# An antibody Fv against human RBM12

The target, from human RNA-binding protein 12 (RBM12): FCVYLKGLPFEAENKHVIDFFKKLDIVEDSIYIAYGPNGKATGEGFVEFRNEADYKAALCRHKQYMGNRFIQVHPITK

The starting Fv: VH: QVQLVQSGAEVKKPGASVKVSCKASGYTFTDYYMNWVRQAPRQGLEWMGMINPSGGDTRLNQKFKDRVTMTRDTSTSTVYMELSSLRSEDTAVYYCARSYWDTGEYYFDYWGQGTLVTVSS VL: DIVMTQTPLSLSVTPGQPASISCRSSQSLLYSDGETYFYWYLHKPGQPPQLLIYEVSNRFSGVPDRFSGSGSGTDFTLKISRVEAEDVGVYYCMQGIELPYTFGGGTKVEIK

Co-folded model of the target and the binder:
């Protein structure tokens, strides 16, 4: 039960992903944030949920705010 | 029809607090952010923050975060904005305005009538 | 914060003549979804602000087709093809890509 994240703030860290999905049962060790050569987030990420109900709830947070920017939450097709 | 009705004008002294209400009707209250925007005399519009009425989570303009509290009461479909430690430069008309959070429609489609807050010594 | 710069500060327009208002942002308003989070509002005397144009060029419900928006990235324009008396007020641009939301300084439109 995995989602793909786009539009992450430049300063995004695992704690921001955890807070964005608060009250959902996320697999914290599955959090992945892509970083560029300068050590800053590139805007992409990934996170896994322990059950289908929380995965569906996570998709409903599409275009809600992390920090100063809203982010995209997409199902993973593969 | 969508309607946002705000509480009446207020006159305050510097250092006091003010609490402005915004009562929503004509739509599902918990489906939209409620934003607060102010306009000081001869100034432009300034966004102060917003509240998600579903959970009560807020996003505040950093300029005000230590002085602004936003709350809601879902049983009355009402949002409150409280501004503390008032200064003369806080004299403004304060508007509530809704925005839709689900589909990326982050514009303010309906606005309250405005509440004049005057801060004078 | 994203700075929004409007020009001109005021316009005095003969009824039936066109008007054009420019707005520039300090950063691109194009988001990773391909949409541009830029808006126009009108603040008429004695009324709250009202939405005119969303996402650069889309007229909000009930807005006459004499209003048109255009632009991309950081450079945006609102045009009124034939100004009417009911169009009097202050026009504001706004960005919605990044908190805090920020407005331009406003353009006052008057009939002469």
């Amino acid at each position: 039960f995995c989602v793909y994240l786009k539009g992450l703030p430049f300063e995004a860290e695992n704690k921001h992903v955890i807070d964005f999905f608060k009250k959902l049962d996320i697999v914290e060790d599955s959090i992945y944030i892509a970083y560029g050569p300068n050590g800053k987030a590139t805007g992409e990420g990934f996170v896994e949920f322990r059950n289908e109900a929380d995965y569906k709830a996570a998709l409903c947070r599409h275009k809600q705010y992390m920090g100063n920017r809203f982010i995209q939450v997409h199902p993973i097709t593969k | 029809q969508v309607q946002l009705v705000q509480s009446g004008a207020e006159v305050k002294k510097p250092g006091a607090s003010v609490k402005v209400s915004c009562k929503a009707s004509g739509y599902t209250f918990t489906d939209y952010y409620m934003n607060w925007v102010r306009q000081a005399p001869r100034q432009g519009l300034e966004w102060m923050g917003m509240i998600n009425p579903s959970g009560g989570d807020t996003r505040l303009n950093q300029k005000f975060k230590d002085r602004v509290t936003m709350t809601r009461d879902t049983s009355t479909s009402t949002v409150y904005m409280e501004l503390s430690s008032l200064r003369s430069e806080d004299t403004a008309v304060y508007y509530c305005a809704r925005s839709y959070w689900d589909t990326g429609e982050y514009y303010f489609d309906y606005w309250g009538q405005g509440t004049l807050v005057t801060v004078s010594s | 914060d994203i700075v929004m710069t409007q020009t001109p500060l005021s316009l005095s327009v003969t009824p039936g003549q066109p008007a054009s208002i420019s707005c520039r942002s300090s950063q691109s308003l194009l988001y990773s979804d391909g949409e541009t989070y830029f808006y126009w509002y009108l603040h008429k005397p004695g009324q709250p602000p009202q939405l005119l144009i969303y996402e650069v060029s889309n007229r909000f419900s009930g807005v006459p087709d004499r209003f048109s928006g255009s632009g991309s990235g950081t450079d945006f324009t609102l045009k009124i093809s034939r100004v009417e008396a009911e169009d009097v007020g202050v026009y504001y641009c706004m960005q919605g890509i990044e908190l805090p939301y920020t407005f331009g300084g406003g353009t006052k439109v008057e009939i002469k």

The site comprised target strand residues K6, K63, Q64, Y65, R69, F70, I71 and Q72, with G7, G67 and N68 in loops. Binder residues are marked VH or VL and numbered sequentially along each chain. All structures and binding effects here were computed rather than measured, and are at best a prediction model's reasonable guesses.

Each candidate was made from, and compared with, the working design, the best one so far. At first this was the starting Fv, which could not be placed on the target with confidence.

## CDR-H2, CDR-H3 and CDR-L3

The first candidate, VH R59Y + VL G96S, was predicted to bind more tightly and became the working design. A defined pose emerged, with VH Y59 in CDR-H2 resting against target Y65 and VL S96 in CDR-L3 grazing target F70. Contact between the two tyrosines may have helped, but neither replacement was tested alone.

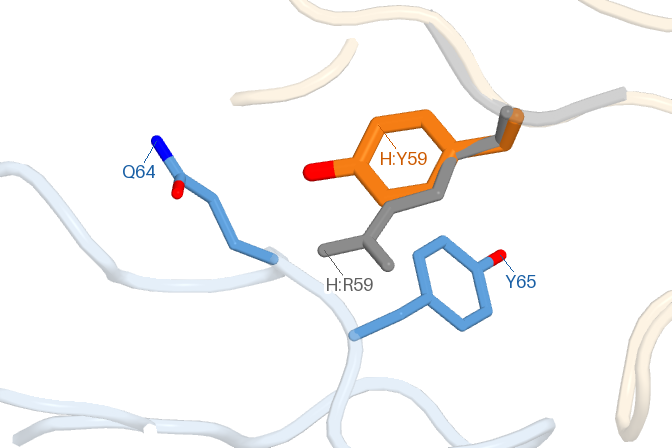
VH R59Y near target Q64 and Y65, with the old binder laid onto the new pose, the old side chain gray, the new one orange and target residues blue. Throughout, dashed lines are the polar contacts of just the one model drawn; only those that persist from model to model count as bonds in the text.

VH Y106Q + VL I97Q ranked about the same and was not kept. In CDR-H3, VH Y106 had lain against target K63 and F70, whereas the glutamine hydrogen-bonded to target Y65. VL Q97 exchanged the isoleucine's light contacts with target N68, R69 and F70 for a hydrogen bond from its backbone to R69. The pose also shifted: VH W101 met target F70, while VL Y31 left target K6 and F70 for R69 and the backbone of L8. Gains and losses apparently balanced.

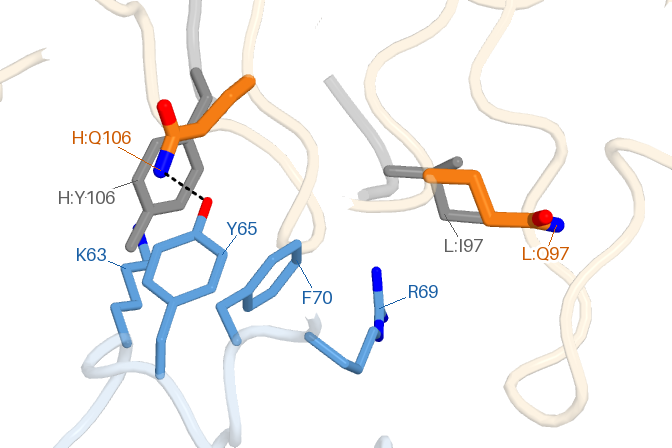
VH Y106Q + VL I97Q with target K63, Y65, R69 and F70.

With VH N52D + VH Y59R, computed binding went down, and the working design stood. VH N52 had only brushed target Q64, while VH Y59 had leaned on target Y65. The candidate had no reliable pose, and the cost of the new carboxylate could not be separated from that of removing the ring.

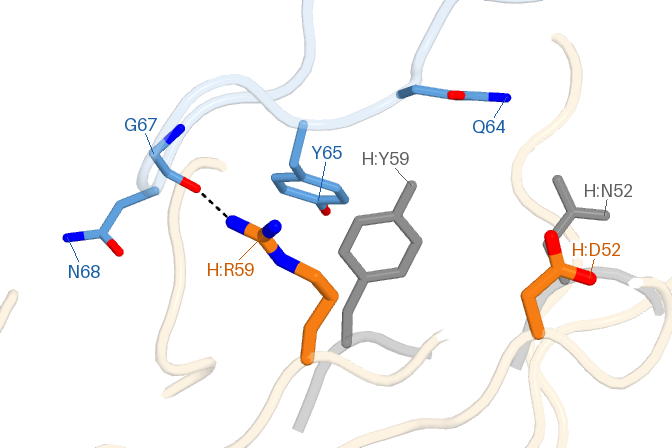
VH N52D + VH Y59R with target Q64, Y65, G67 and N68.

VH D31S + VH G104D left predicted affinity about level and was set aside. VH D31 in CDR-H1 had made no lasting contact, and VH G104 had just reached target K63. An aspartate might be expected to pair with that lysine, but the new pose was too uncertain to show whether it did.

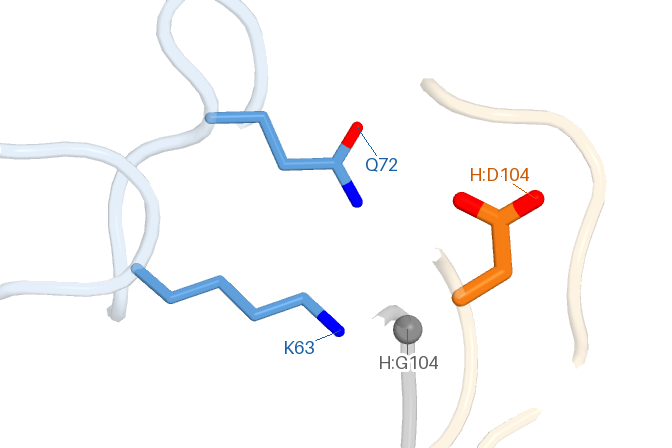
VH G104D with target K63 and Q72.

## CDR-L1 and target F70

VL Y31D + VL Y37M was predicted to bind more weakly and was dropped. Both tyrosines had pressed against target F70. VL Y31 had also touched target G7 and Q72 and hydrogen-bonded to the backbone of K6 and F70. No dependable pose remained. A short, charged aspartate and a flexible methionine were probably poor substitutes for two rings around a phenylalanine, although their separate effects were unknown.

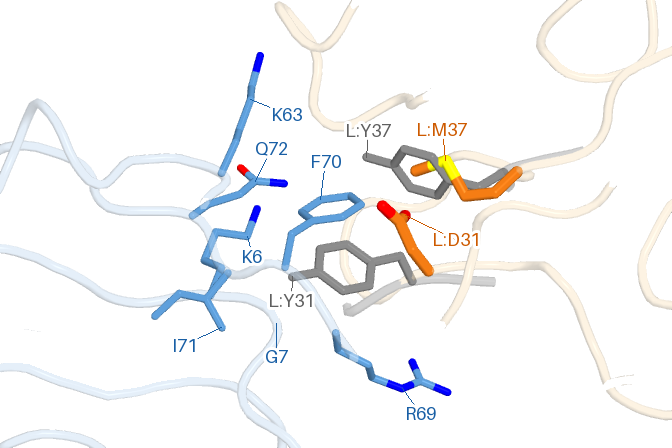
VL Y31D + VL Y37M with target K6, G7, K63, R69, F70, I71 and Q72.

## CDR-L2 and the residues around target Y65

For VH Y59R + VL E55Y, predicted affinity increased greatly, making this the working design. The restored VH R59 lay against target Y65 as the tyrosine had, and added hydrogen bonds to the backbone of target Y65 and G67. Arginine can do both because its hydrocarbon stem ends in a group rich in hydrogen-bond donors. Elsewhere, VH W101 settled against target Q64, and VL D33 traded a hydrogen bond to target Q72 for a salt bridge with K63. VL S32 switched from the backbone of target G7 to Q72, and VL Y31 lost its bond to target K6.

Neither residue at VL 55, in CDR-L2, touched the target steadily. Yet VH R59 had also been present in two lower-ranked designs, so the arginine alone was an incomplete explanation. VL E55Y may have helped indirectly.

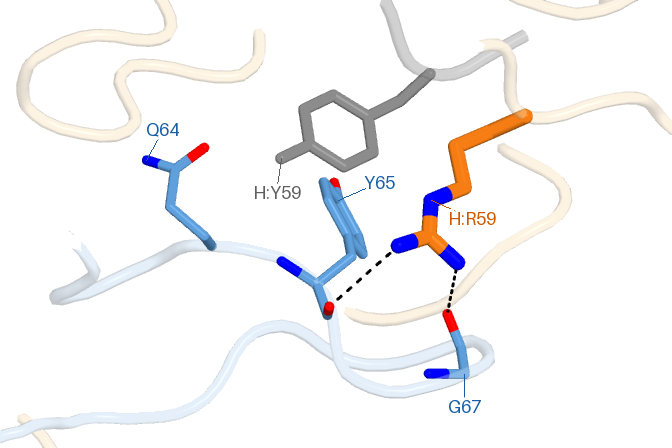
VH Y59R with target Q64, Y65 and G67.

The single replacement VH Y106I was computed to be highly unfavorable and was discarded. The tyrosine had spanned target Y65 and F70 while hydrogen-bonding to the backbone of K63. With isoleucine, the Fv could no longer be placed reliably. This branched side chain has neither a flat ring nor a polar tip. Since glutamine had been tolerated here in an earlier pair of replacements, reach and hydrogen bonding may have mattered alongside aromatic contact.

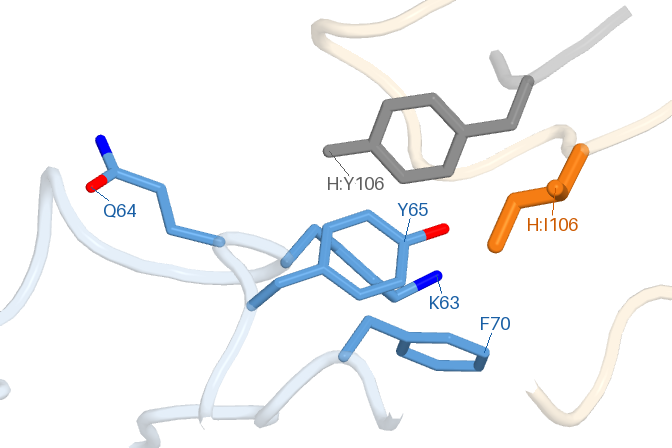
VH Y106I with target K63, Q64, Y65 and F70.

VH Y33W + VL Y55E ranked far lower, leaving the working design unchanged. VH Y33 had made glancing contact with target Q64 and Y65, and VL Y55 had no steady partner. The larger indole may have crowded the interface, or the returning glutamate may have undone an indirect benefit. The uncertain pose could not distinguish these possibilities.

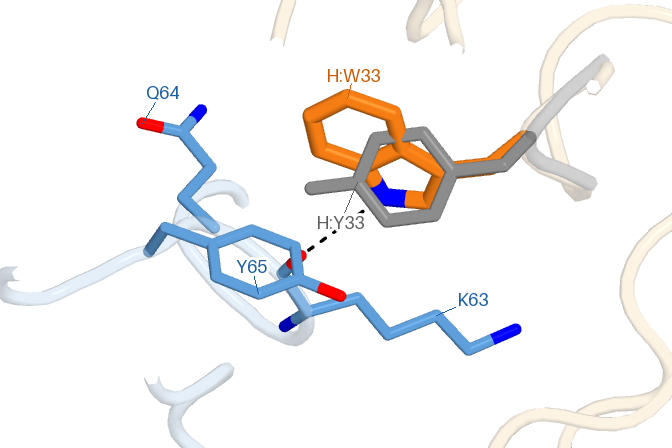
VH Y33W with target K63, Q64 and Y65, the old binder laid onto the new pose.

## CDR-H3 and the rim of the interface

VH Y100R was predicted to bind more tightly and was carried into the working design. Neither the tyrosine nor the arginine held a steady contact with the target. The gain belonged to this one replacement, but the contacts did not explain it. An effect on the shape or charge of CDR-H3 was possible.

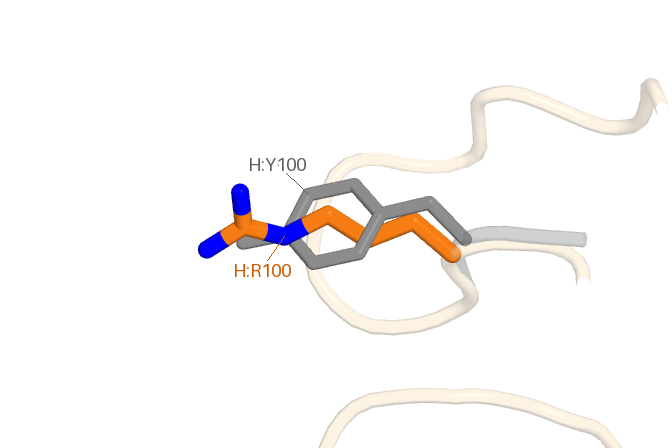
VH Y100R, with no target residue close enough to draw.

With VH D31S alone, computed binding was essentially unchanged, and the aspartate was retained. Neither side chain engaged the target consistently, as expected of a position outside the contact surface.

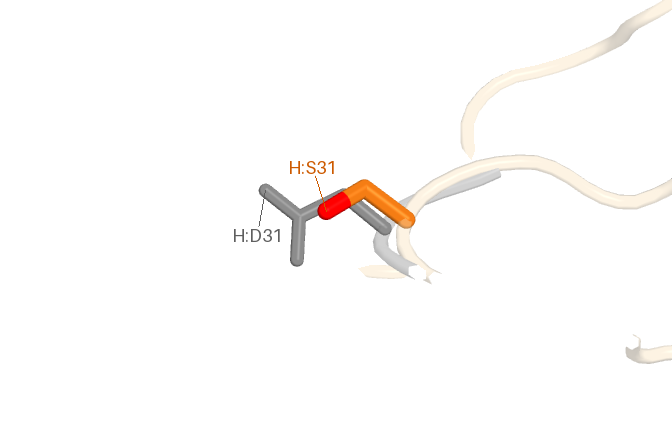
VH D31S, with no target residue within drawing range.

For VH R100Y + VH D102P + VL Y55E, predicted affinity decreased slightly, and the candidate was not adopted. VH position 100 still lacked a partner, while VH P102 grazed target H62 and Q64 where the aspartate had made no stable contact. The faint contact that VL Y55 had by then made with target K63 disappeared, as did that of VH Y33 against target Y65. The loss was small for undoing two retained replacements, so the proline may have compensated in part, perhaps by stiffening the loop.

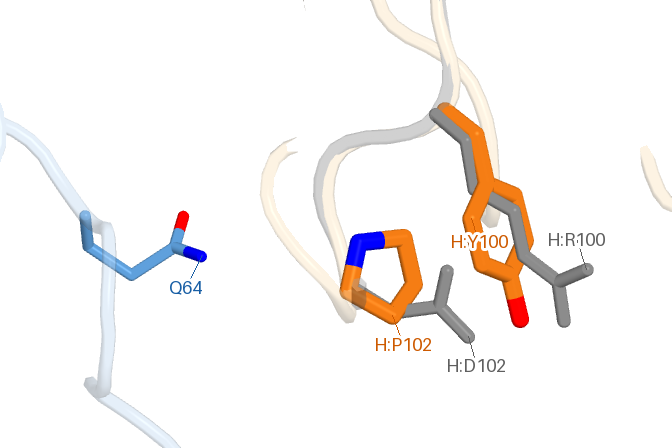
VH R100Y + VH D102P with target Q64.

VH D57E ranked level with the working design and was not taken forward. It lengthened a CDR-H2 side chain by one methylene while keeping its charge, and neither acid found a lasting partner on the target.

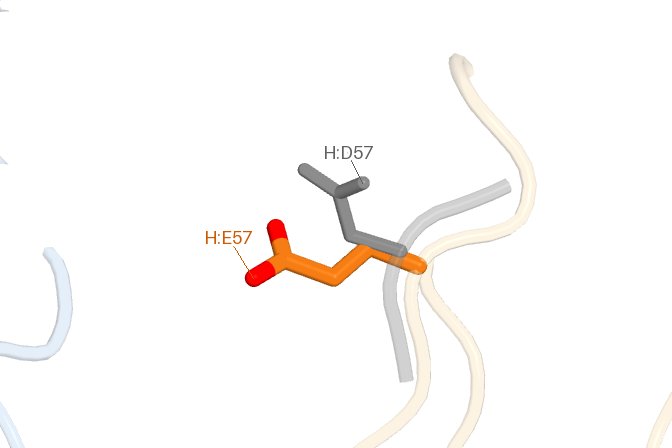
VH D57E, with no target residue near enough to show.

VH W101Y + VL S32T was computed to be roughly neutral, so the working design stayed. VH Y101 preserved the hydrogen bond from its backbone to target Q64 but lost the tryptophan's packing against that residue. VL T32 kept the serine's bond to target Q72 and added one from its own backbone to target K6. VH Y33 also lost its packing against target Y65. The extra hydrogen bond may have offset the reduced surface contact.

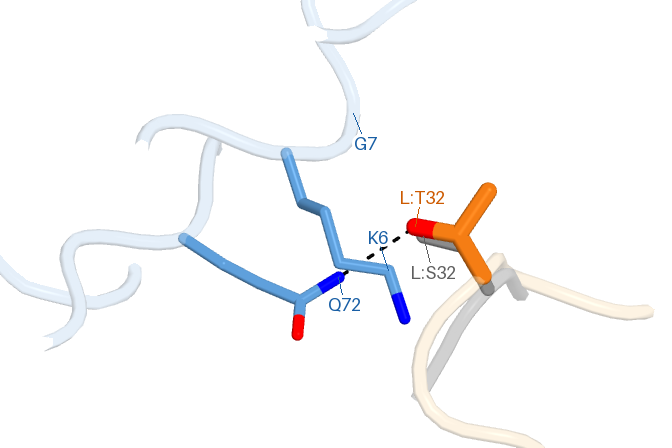
VL S32T with target K6, G7 and Q72.

With VH R100Y + VH E105Y + VL Y55E, computed binding went down sharply, and the candidate was rejected. Of the three old residues, only VL Y55 had shown even a light contact, with target K63, and the new pose was unreliable. The same two reversions had cost little alongside VH D102P. This suggested a penalty from VH E105Y, a benefit from the proline, or both, although the contacts gave no mechanism.

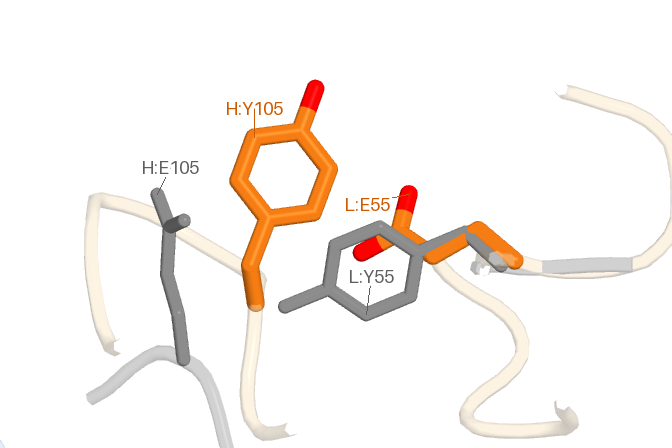
VH E105Y + VL Y55E, with the old binder laid onto the new pose and no target residue close enough to draw.

## The whole interface

The best design overall: VH: QVQLVQSGAEVKKPGASVKVSCKASGYTFTDYYMNWVRQAPRQGLEWMGMINPSGGDTRLNQKFKDRVTMTRDTSTSTVYMELSSLRSEDTAVYYCARSRWDTGEYYFDYWGQGTLVTVSS VL: DIVMTQTPLSLSVTPGQPASISCRSSQSLLYSDGETYFYWYLHKPGQPPQLLIYYVSNRFSGVPDRFSGSGSGTDFTLKISRVEAEDVGVYYCMQSIELPYTFGGGTKVEIK

It differed from the start by VH Y100R + VL E55Y + VL G96S, with VH position 59 back at its original arginine. It ranked far higher than the starting Fv, and its interface was predicted with moderate confidence.

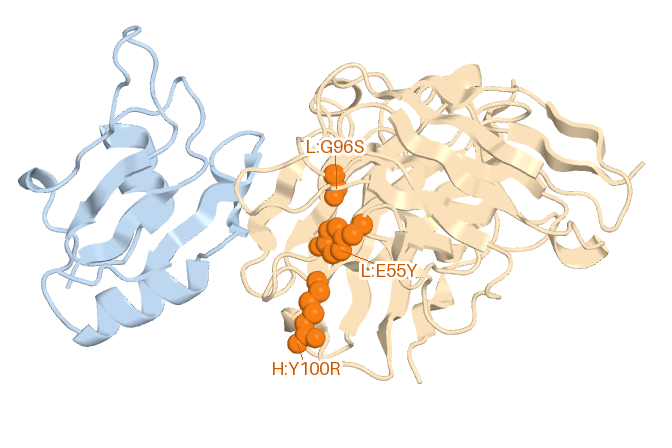
The final complex, with the target pale blue, the binder pale orange and side chains that differ from the start as orange spheres.

The predictions favored a binder that enclosed target Y65 and F70 and hydrogen-bonded to the nearby backbone. VH Y106 reached both rings. VH Y33, VH M50, VH R59, VL L99 and VL Y101 surrounded target Y65, while VL Y31 and VL Y37 covered F70. Polar contacts framed this core: acidic VL D33 and VL E98 paired with target K63 and R69, and the backbones of VH W101 and VH G104 bonded to target Q64 and K63. Several of these positions were never varied, so their roles rested on the modelled structure alone.

The favored side chains were tyrosines at VH 106, VL 31 and VL 37, a small hydroxyl residue at VL 32, an aromatic at VH 101, and arginine at VH 59 when accompanied by VL Y55. Arginine was also preferred at VH 100 despite having no steady contact. The predictions argued most clearly against isoleucine at VH 106 and against removing both CDR-L1 tyrosines from target F70. Tryptophan at VH 33, aspartate at VH 52, tyrosine at VH 105 and glutamate at VL 55 also looked best avoided, although each was judged only in combination with other replacements.